# Side-chain replacements in a minibinder against an ArfGap domain

A histidine leading into a run of four prolines marked one end of the binding site on this target, an ArfGap-domain-containing protein from Agaricomycetes. The binder was a helical protein of 92 residues. All structures and binding effects described here, however believable, came from computation and were never measured.

Target sequence: MALNKITIERNQKILLDLVAQPGNDVCADCKVKNPRWASHSLGIFICVSCASVHRKIGTHVTKVKSLTMDSWTKEQTENMKNNGNIKSNLFYNPNETRHPPPP

Starting binder sequence: MKKKRKKKIKIFIRLIKLMKAYIRIRRLDRKAEKKIKEAKKKDSEEGKKELKKLLYFKIKFALYKHYIEQYFEKTGFGDLWKIFKKLAKKLQ

The binder's second helix supplied most of the interface. Its L55, K58, I59, A62 and H66 lay along target V53, H54, I57 and V61, with I59 also reaching L42. Binder K52, Y56 and K60 met the target's aromatic pair F91 and Y92, while L63, Y64 and Y67 faced the H99 and proline stretch. From the first helix, E33 hydrogen-bonded to target H60.

Every replacement below was in the binder. Each mutant was compared with the parent, meaning the best design up to that point.

## Y56->L + K58->R + L63->Y

Predicted binding was greatly reduced, and the mutant had no reliable placement on the target. In the parent, Y56 had rested against target L42, F91 and Y92, and K58 against V61. Binder L63 had nestled among target D29, C50, V53, H99 and P100. Tyrosine may have been too bulky there, but no replacement could be singled out.

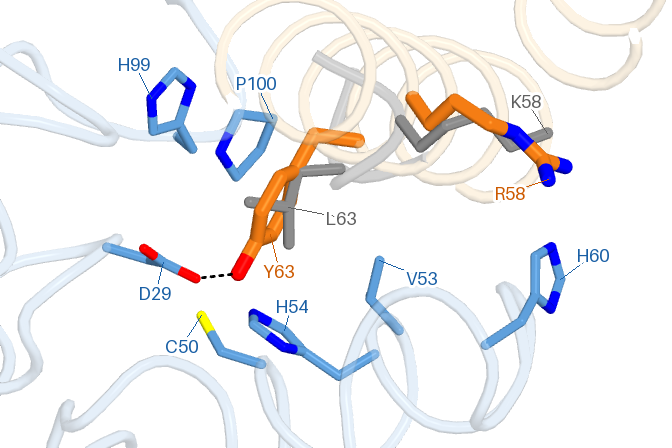
L63->Y and K58->R near target D29, C50, V53, H54, H60, H99 and P100, with old side chains gray, new ones orange and target residues blue. Each close-up shows one of several predicted models, with close polar atoms joined by dashes; the text follows the consensus of the predictions, so the two can differ.

## E33->N

This single replacement sharply reduced predicted binding. Glutamate had hydrogen-bonded to target H60, whereas asparagine kept no lasting contact. Being shorter and uncharged, it probably could not reach or hold the histidine from the first helix.

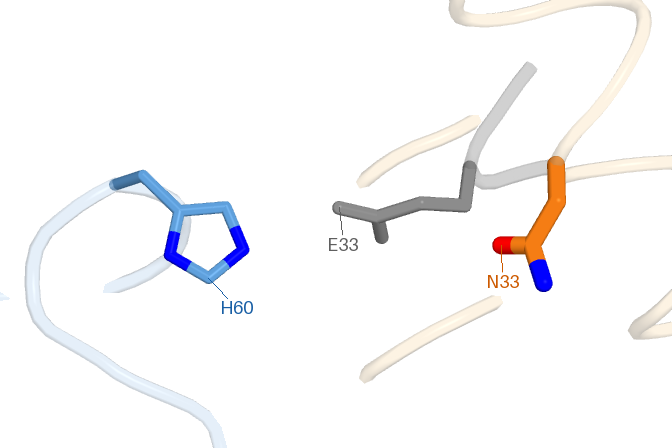
E33->N beside target H60.

## D29->K

Reversing the charge at binder position 29 reduced predicted binding by a wide margin. Neither side chain touched the target consistently, yet the binder moved. It lost the bond from E33 to target H60, along with the contacts of K58 with V61 and L63 with P100. The effect appeared indirect, perhaps from adding positive charge to an already lysine-rich helix.

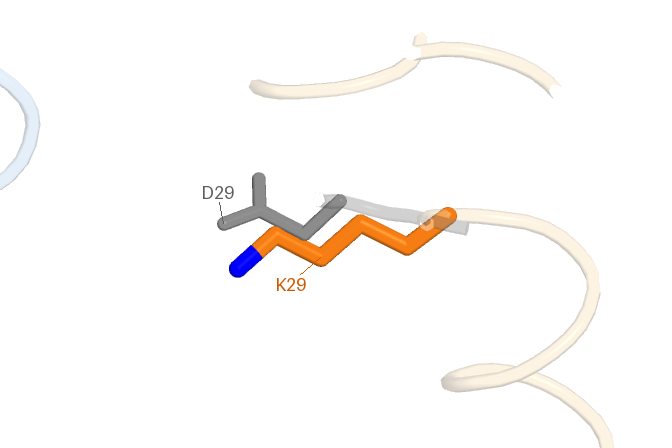
D29->K in the binder, with no target residue close enough to draw.

## K52->F + K53->D + A62->M

Predicted binding was much reduced, with no dependable pose to inspect. Binder K52 had leaned on target F91, K53 had grazed it, and A62 had sat against target I57. Methionine might have crowded a space suited to alanine, though the two lost lysines could equally have mattered.

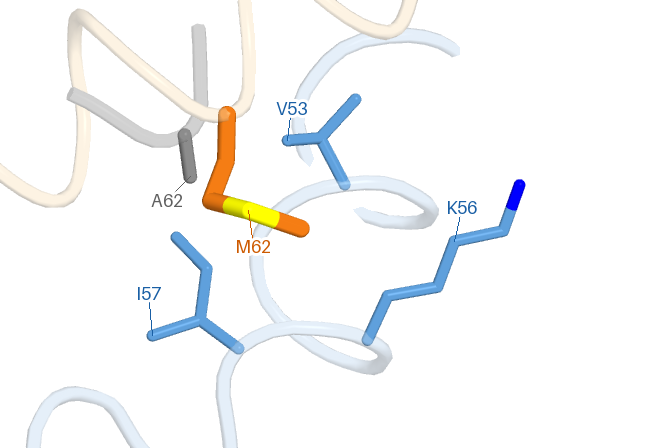
A62->M near target V53, K56 and I57.

## Y56->D + K58->A + K74->V

This mutant showed strongly reduced predicted binding. D56 kept target Y92 and formed a salt bridge with R98, but gave up L42 and F91. A58 left target V61 and only brushed I57, while position 74 stayed off the interface. The binder shifted, taking L63 and Y67 away from target P100. The new ion pair apparently could not offset the lost nonpolar contact.

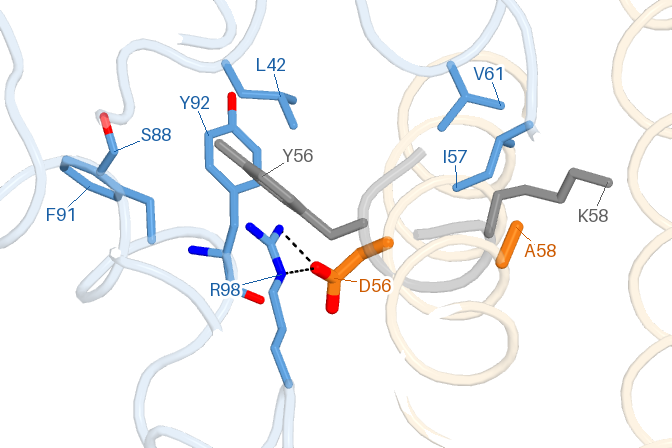
Y56->D and K58->A among target L42, I57, V61, F91, Y92 and R98.

## K53->Q + K58->E + Y64->M

Predicted binding was reduced severely. Y64 had hydrogen-bonded to target H99 and covered H99, P100 and P101, of which methionine retained only P100. Flat rings fit well against histidine and proline, which may explain part of the loss. E58 merely skimmed target I57 and V61, and Q53 remained marginal at F91. In the altered pose, E33 lost target H60, and L63 and Y67 lost P100.

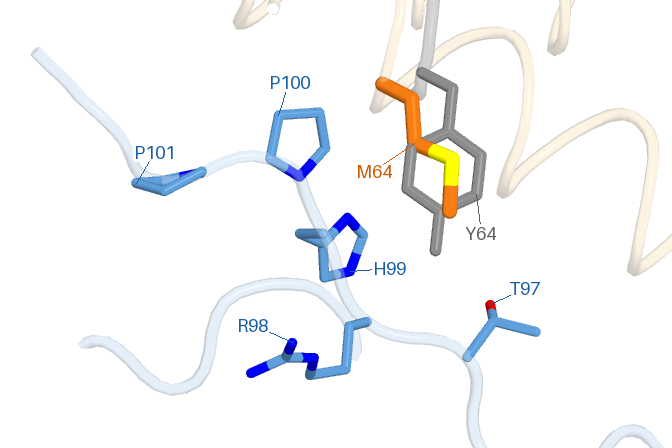
Y64->M alongside target T97, R98, H99, P100 and P101.

## E33->M + K49->R + Y67->T

Together these replacements reduced predicted binding. Methionine could not reproduce the hydrogen bond to target H60. R49 settled against target F91, which lysine had only grazed, and T67 kept P100 while trading P101 for P103. The decline was milder than with E33->N alone, so the new contacts may have compensated in part.

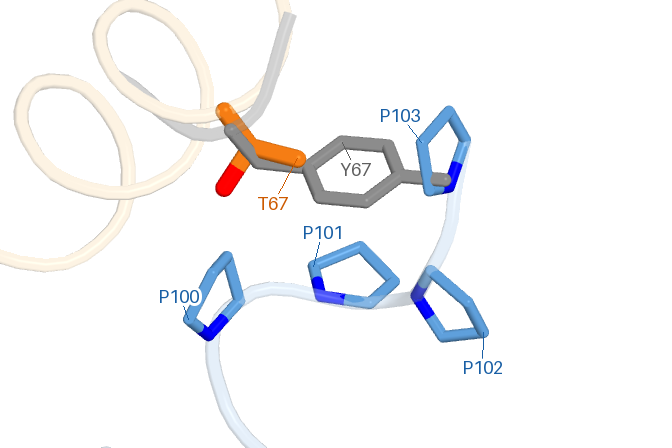
Y67->T beside target P100, P101, P102 and P103.

## E33->Y + I59->N + Y67->I

The outcome was heavily reduced predicted binding and no trustworthy pose. The mutant lacked both the glutamate that had bonded to target H60 and the ring that had met P100 and P101. It also put a polar amide where I59 had fitted among target L42, H54, I57 and V61, a plausible further cost in mostly nonpolar surroundings.

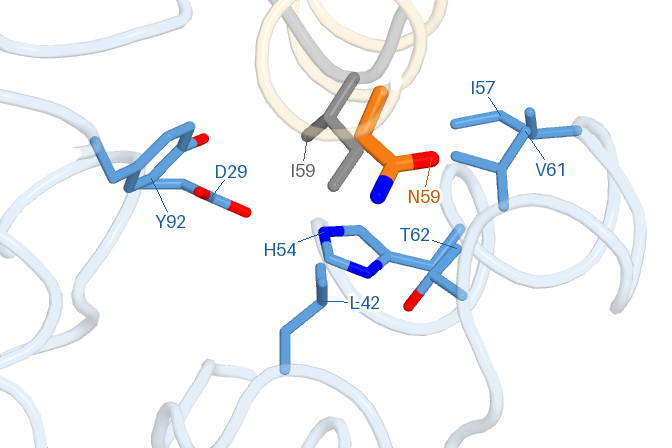
I59->N, with the mutant overlaid on the parent's pose, near target L42, H54, I57, V61 and Y92.

## E33->N + K40->E + K53->R

Predicted binding was markedly reduced. N33 again failed to engage target H60, and E40 lost the faint contact that lysine had made with it. R53 brushed target P94 instead of F91. As the binder moved, Y67 gained target P103, but K58 left V61 and both L63 and Y67 left P100. The added replacements did not rescue E33->N.

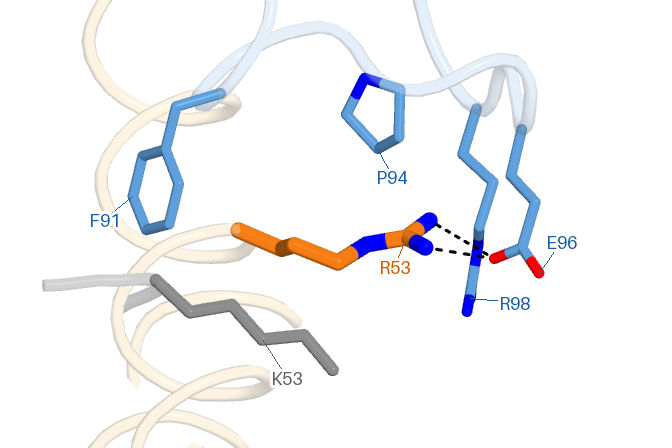
K53->R near target F91, P94, E96 and R98.

## Y67->K

Predicted binding was essentially unchanged, and the parent was kept. Lysine made no persistent contact where tyrosine had lain against target P100 and P101, and binder L63 also lost P100. These contacts at the edge of the site seemed to contribute little.

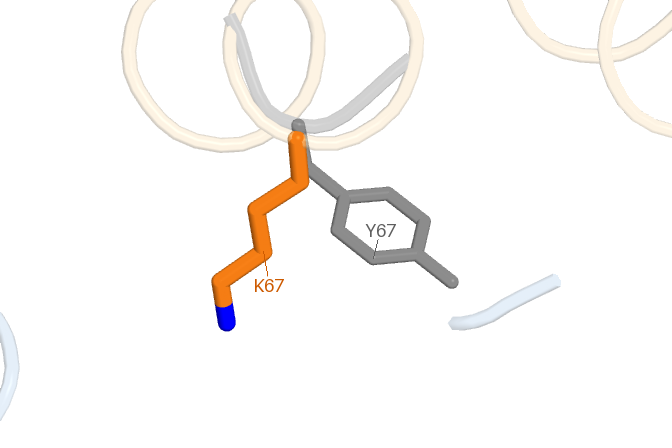
Y67->K, with the parent overlaid on the mutant's pose and no target residue close enough to draw.

## Y56->I

Isoleucine reduced predicted binding. It still touched target F91 and Y92 but no longer reached L42, and binder L63 lost target P100. A shorter, branched side chain probably spanned this patch less well than a ring, despite being hydrophobic.

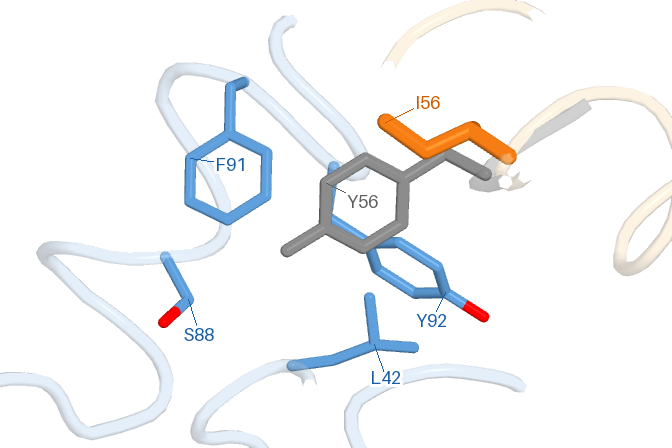
Y56->I among target L42, S88, F91 and Y92.

## Y56->F

Phenylalanine improved predicted binding, and this mutant became the parent. F56 kept target L42, F91 and Y92 and added I44, although binder I59 lost target V61. Dropping the hydroxyl likely let the ring settle further into a nonpolar pocket. That reading also fitted the shorter reach of isoleucine and aspartate.

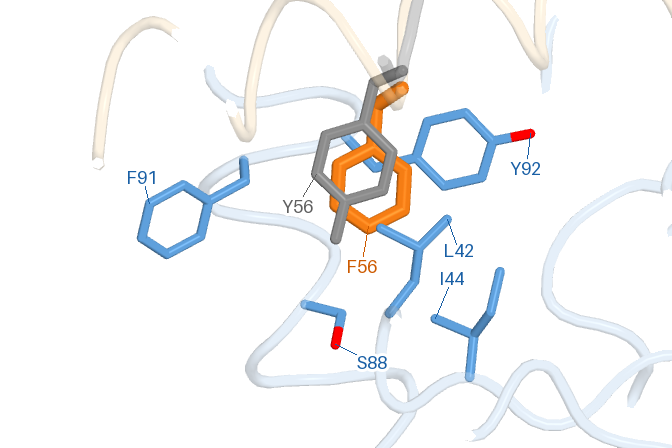
Y56->F among target L42, I44, S88, F91 and Y92.

## K40->H + I59->F + L63->Y

Against the F56 parent, predicted binding was drastically reduced, and no convincing pose emerged. Binder K40 had been marginal at target H60. I59 had contacted target L42 and H54, and L63 had contacted D29, C50, V53 and H99. Rings on successive helical turns may have overfilled the center of the interface, although neither was tested alone.

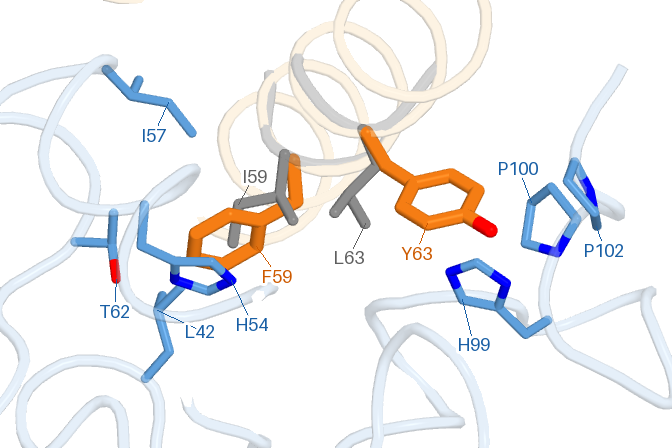
I59->F and L63->Y, with the mutant overlaid on the parent's pose, near target L42, H54, I57, H99 and P100.

## D29->K

With F56 present, this replacement again greatly reduced predicted binding. Binder position 29 still had no stable partner on the target. I59 gained target V61 and T62, but K52 and F56 lost F91, and E33 lost its bond to H60. That bond had broken in both backgrounds, suggesting that the aspartate helped position the first helix.

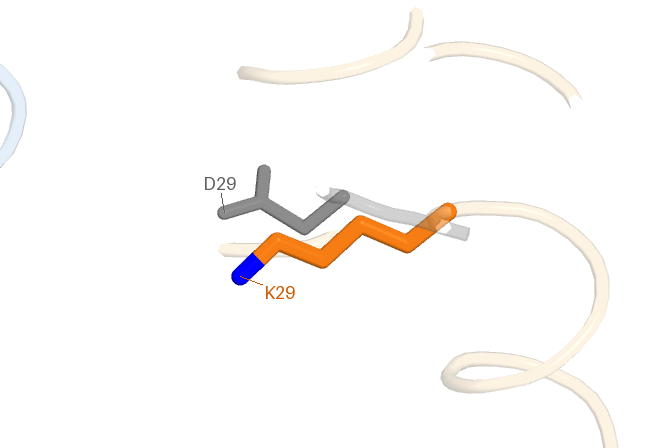
D29->K in the F56 background, with no target residue close enough to draw.

## L18->I

This conservative replacement reduced predicted binding. L18, in the first helix, had made no regular target contact. Isoleucine just reached target P103, and binder K40 gained a hydrogen bond to the backbone of target H60. The contacts did not explain the decline, which might have reflected a change within the binder's fold.

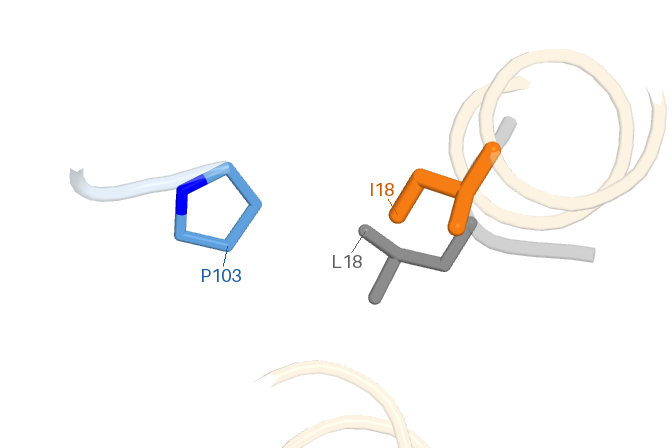
L18->I near target P103.

## L55->Q + I59->V + H66->D

Predicted binding was improved, and all three replacements were retained. Q55 preserved leucine's contacts with target L42 and V61 and added a hydrogen bond to the backbone of H60. Glutamine plausibly suited this spot because it offered a nonpolar stem and a polar tip. The smaller V59 kept target H54 and exchanged L42 for I57, while D66 touched V53 as histidine had. The gain could not be assigned to any one replacement.

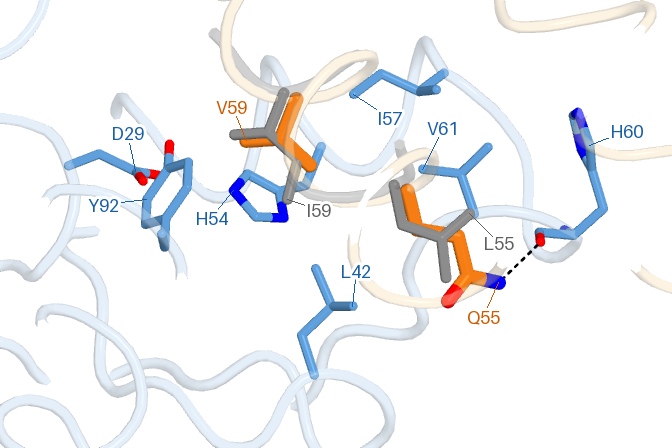
I59->V and L55->Q near target L42, H54, I57, H60 and V61.

## The best design

The best design carried L55->Q + Y56->F + I59->V + H66->D. Its predicted binding was greatly improved over the start, and its interface was modelled with confidence.

Final binder sequence: MKKKRKKKIKIFIRLIKLMKAYIRIRRLDRKAEKKIKEAKKKDSEEGKKELKKLQFFKVKFALYKDYIEQYFEKTGFGDLWKIFKKLAKKLQ

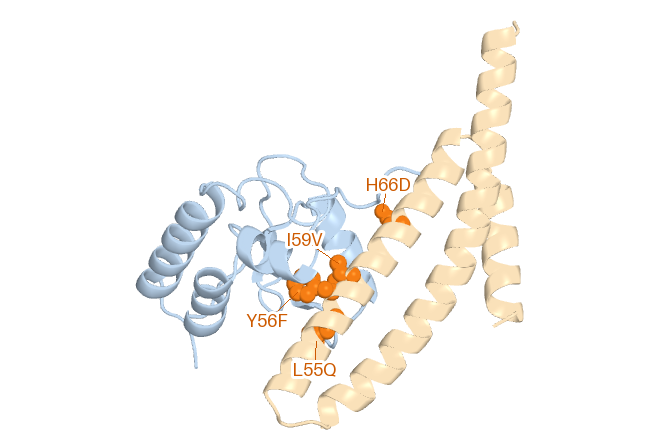
The final complex, with the target pale blue, the binder pale orange and side chains that differ from the start as orange spheres.

## What the predictions favored at this site

The clearest preference was for phenylalanine at binder position 56, in the pocket formed by target L42, I44, F91 and Y92. Tyrosine did less well there, and isoleucine worse than tyrosine. The predictions also favored glutamate at binder position 33 to hydrogen-bond with target H60. Binder D29 was worth keeping despite its lack of target contact, since lysine was costly in both backgrounds.

Other preferences rested on combined replacements and were less certain. The best design used Q55 to reach the backbone of target H60, and D66 beside target V53. Compact nonpolar side chains filled the center: V59 against target H54 and I57, A62 against I57, and L63 against D29, C50, V53 and H99. It also retained K58 at target V61 and Y64 at P100 and P101, whereas position 67 had tolerated the loss of its ring.

The predictions argued for caution with bulkier residues at binder positions 59, 62 and 63, asparagine at 59, and isoleucine for L18. Extra contacts at the rim, such as those with target R98 or P103, never accompanied an improvement in predicted binding.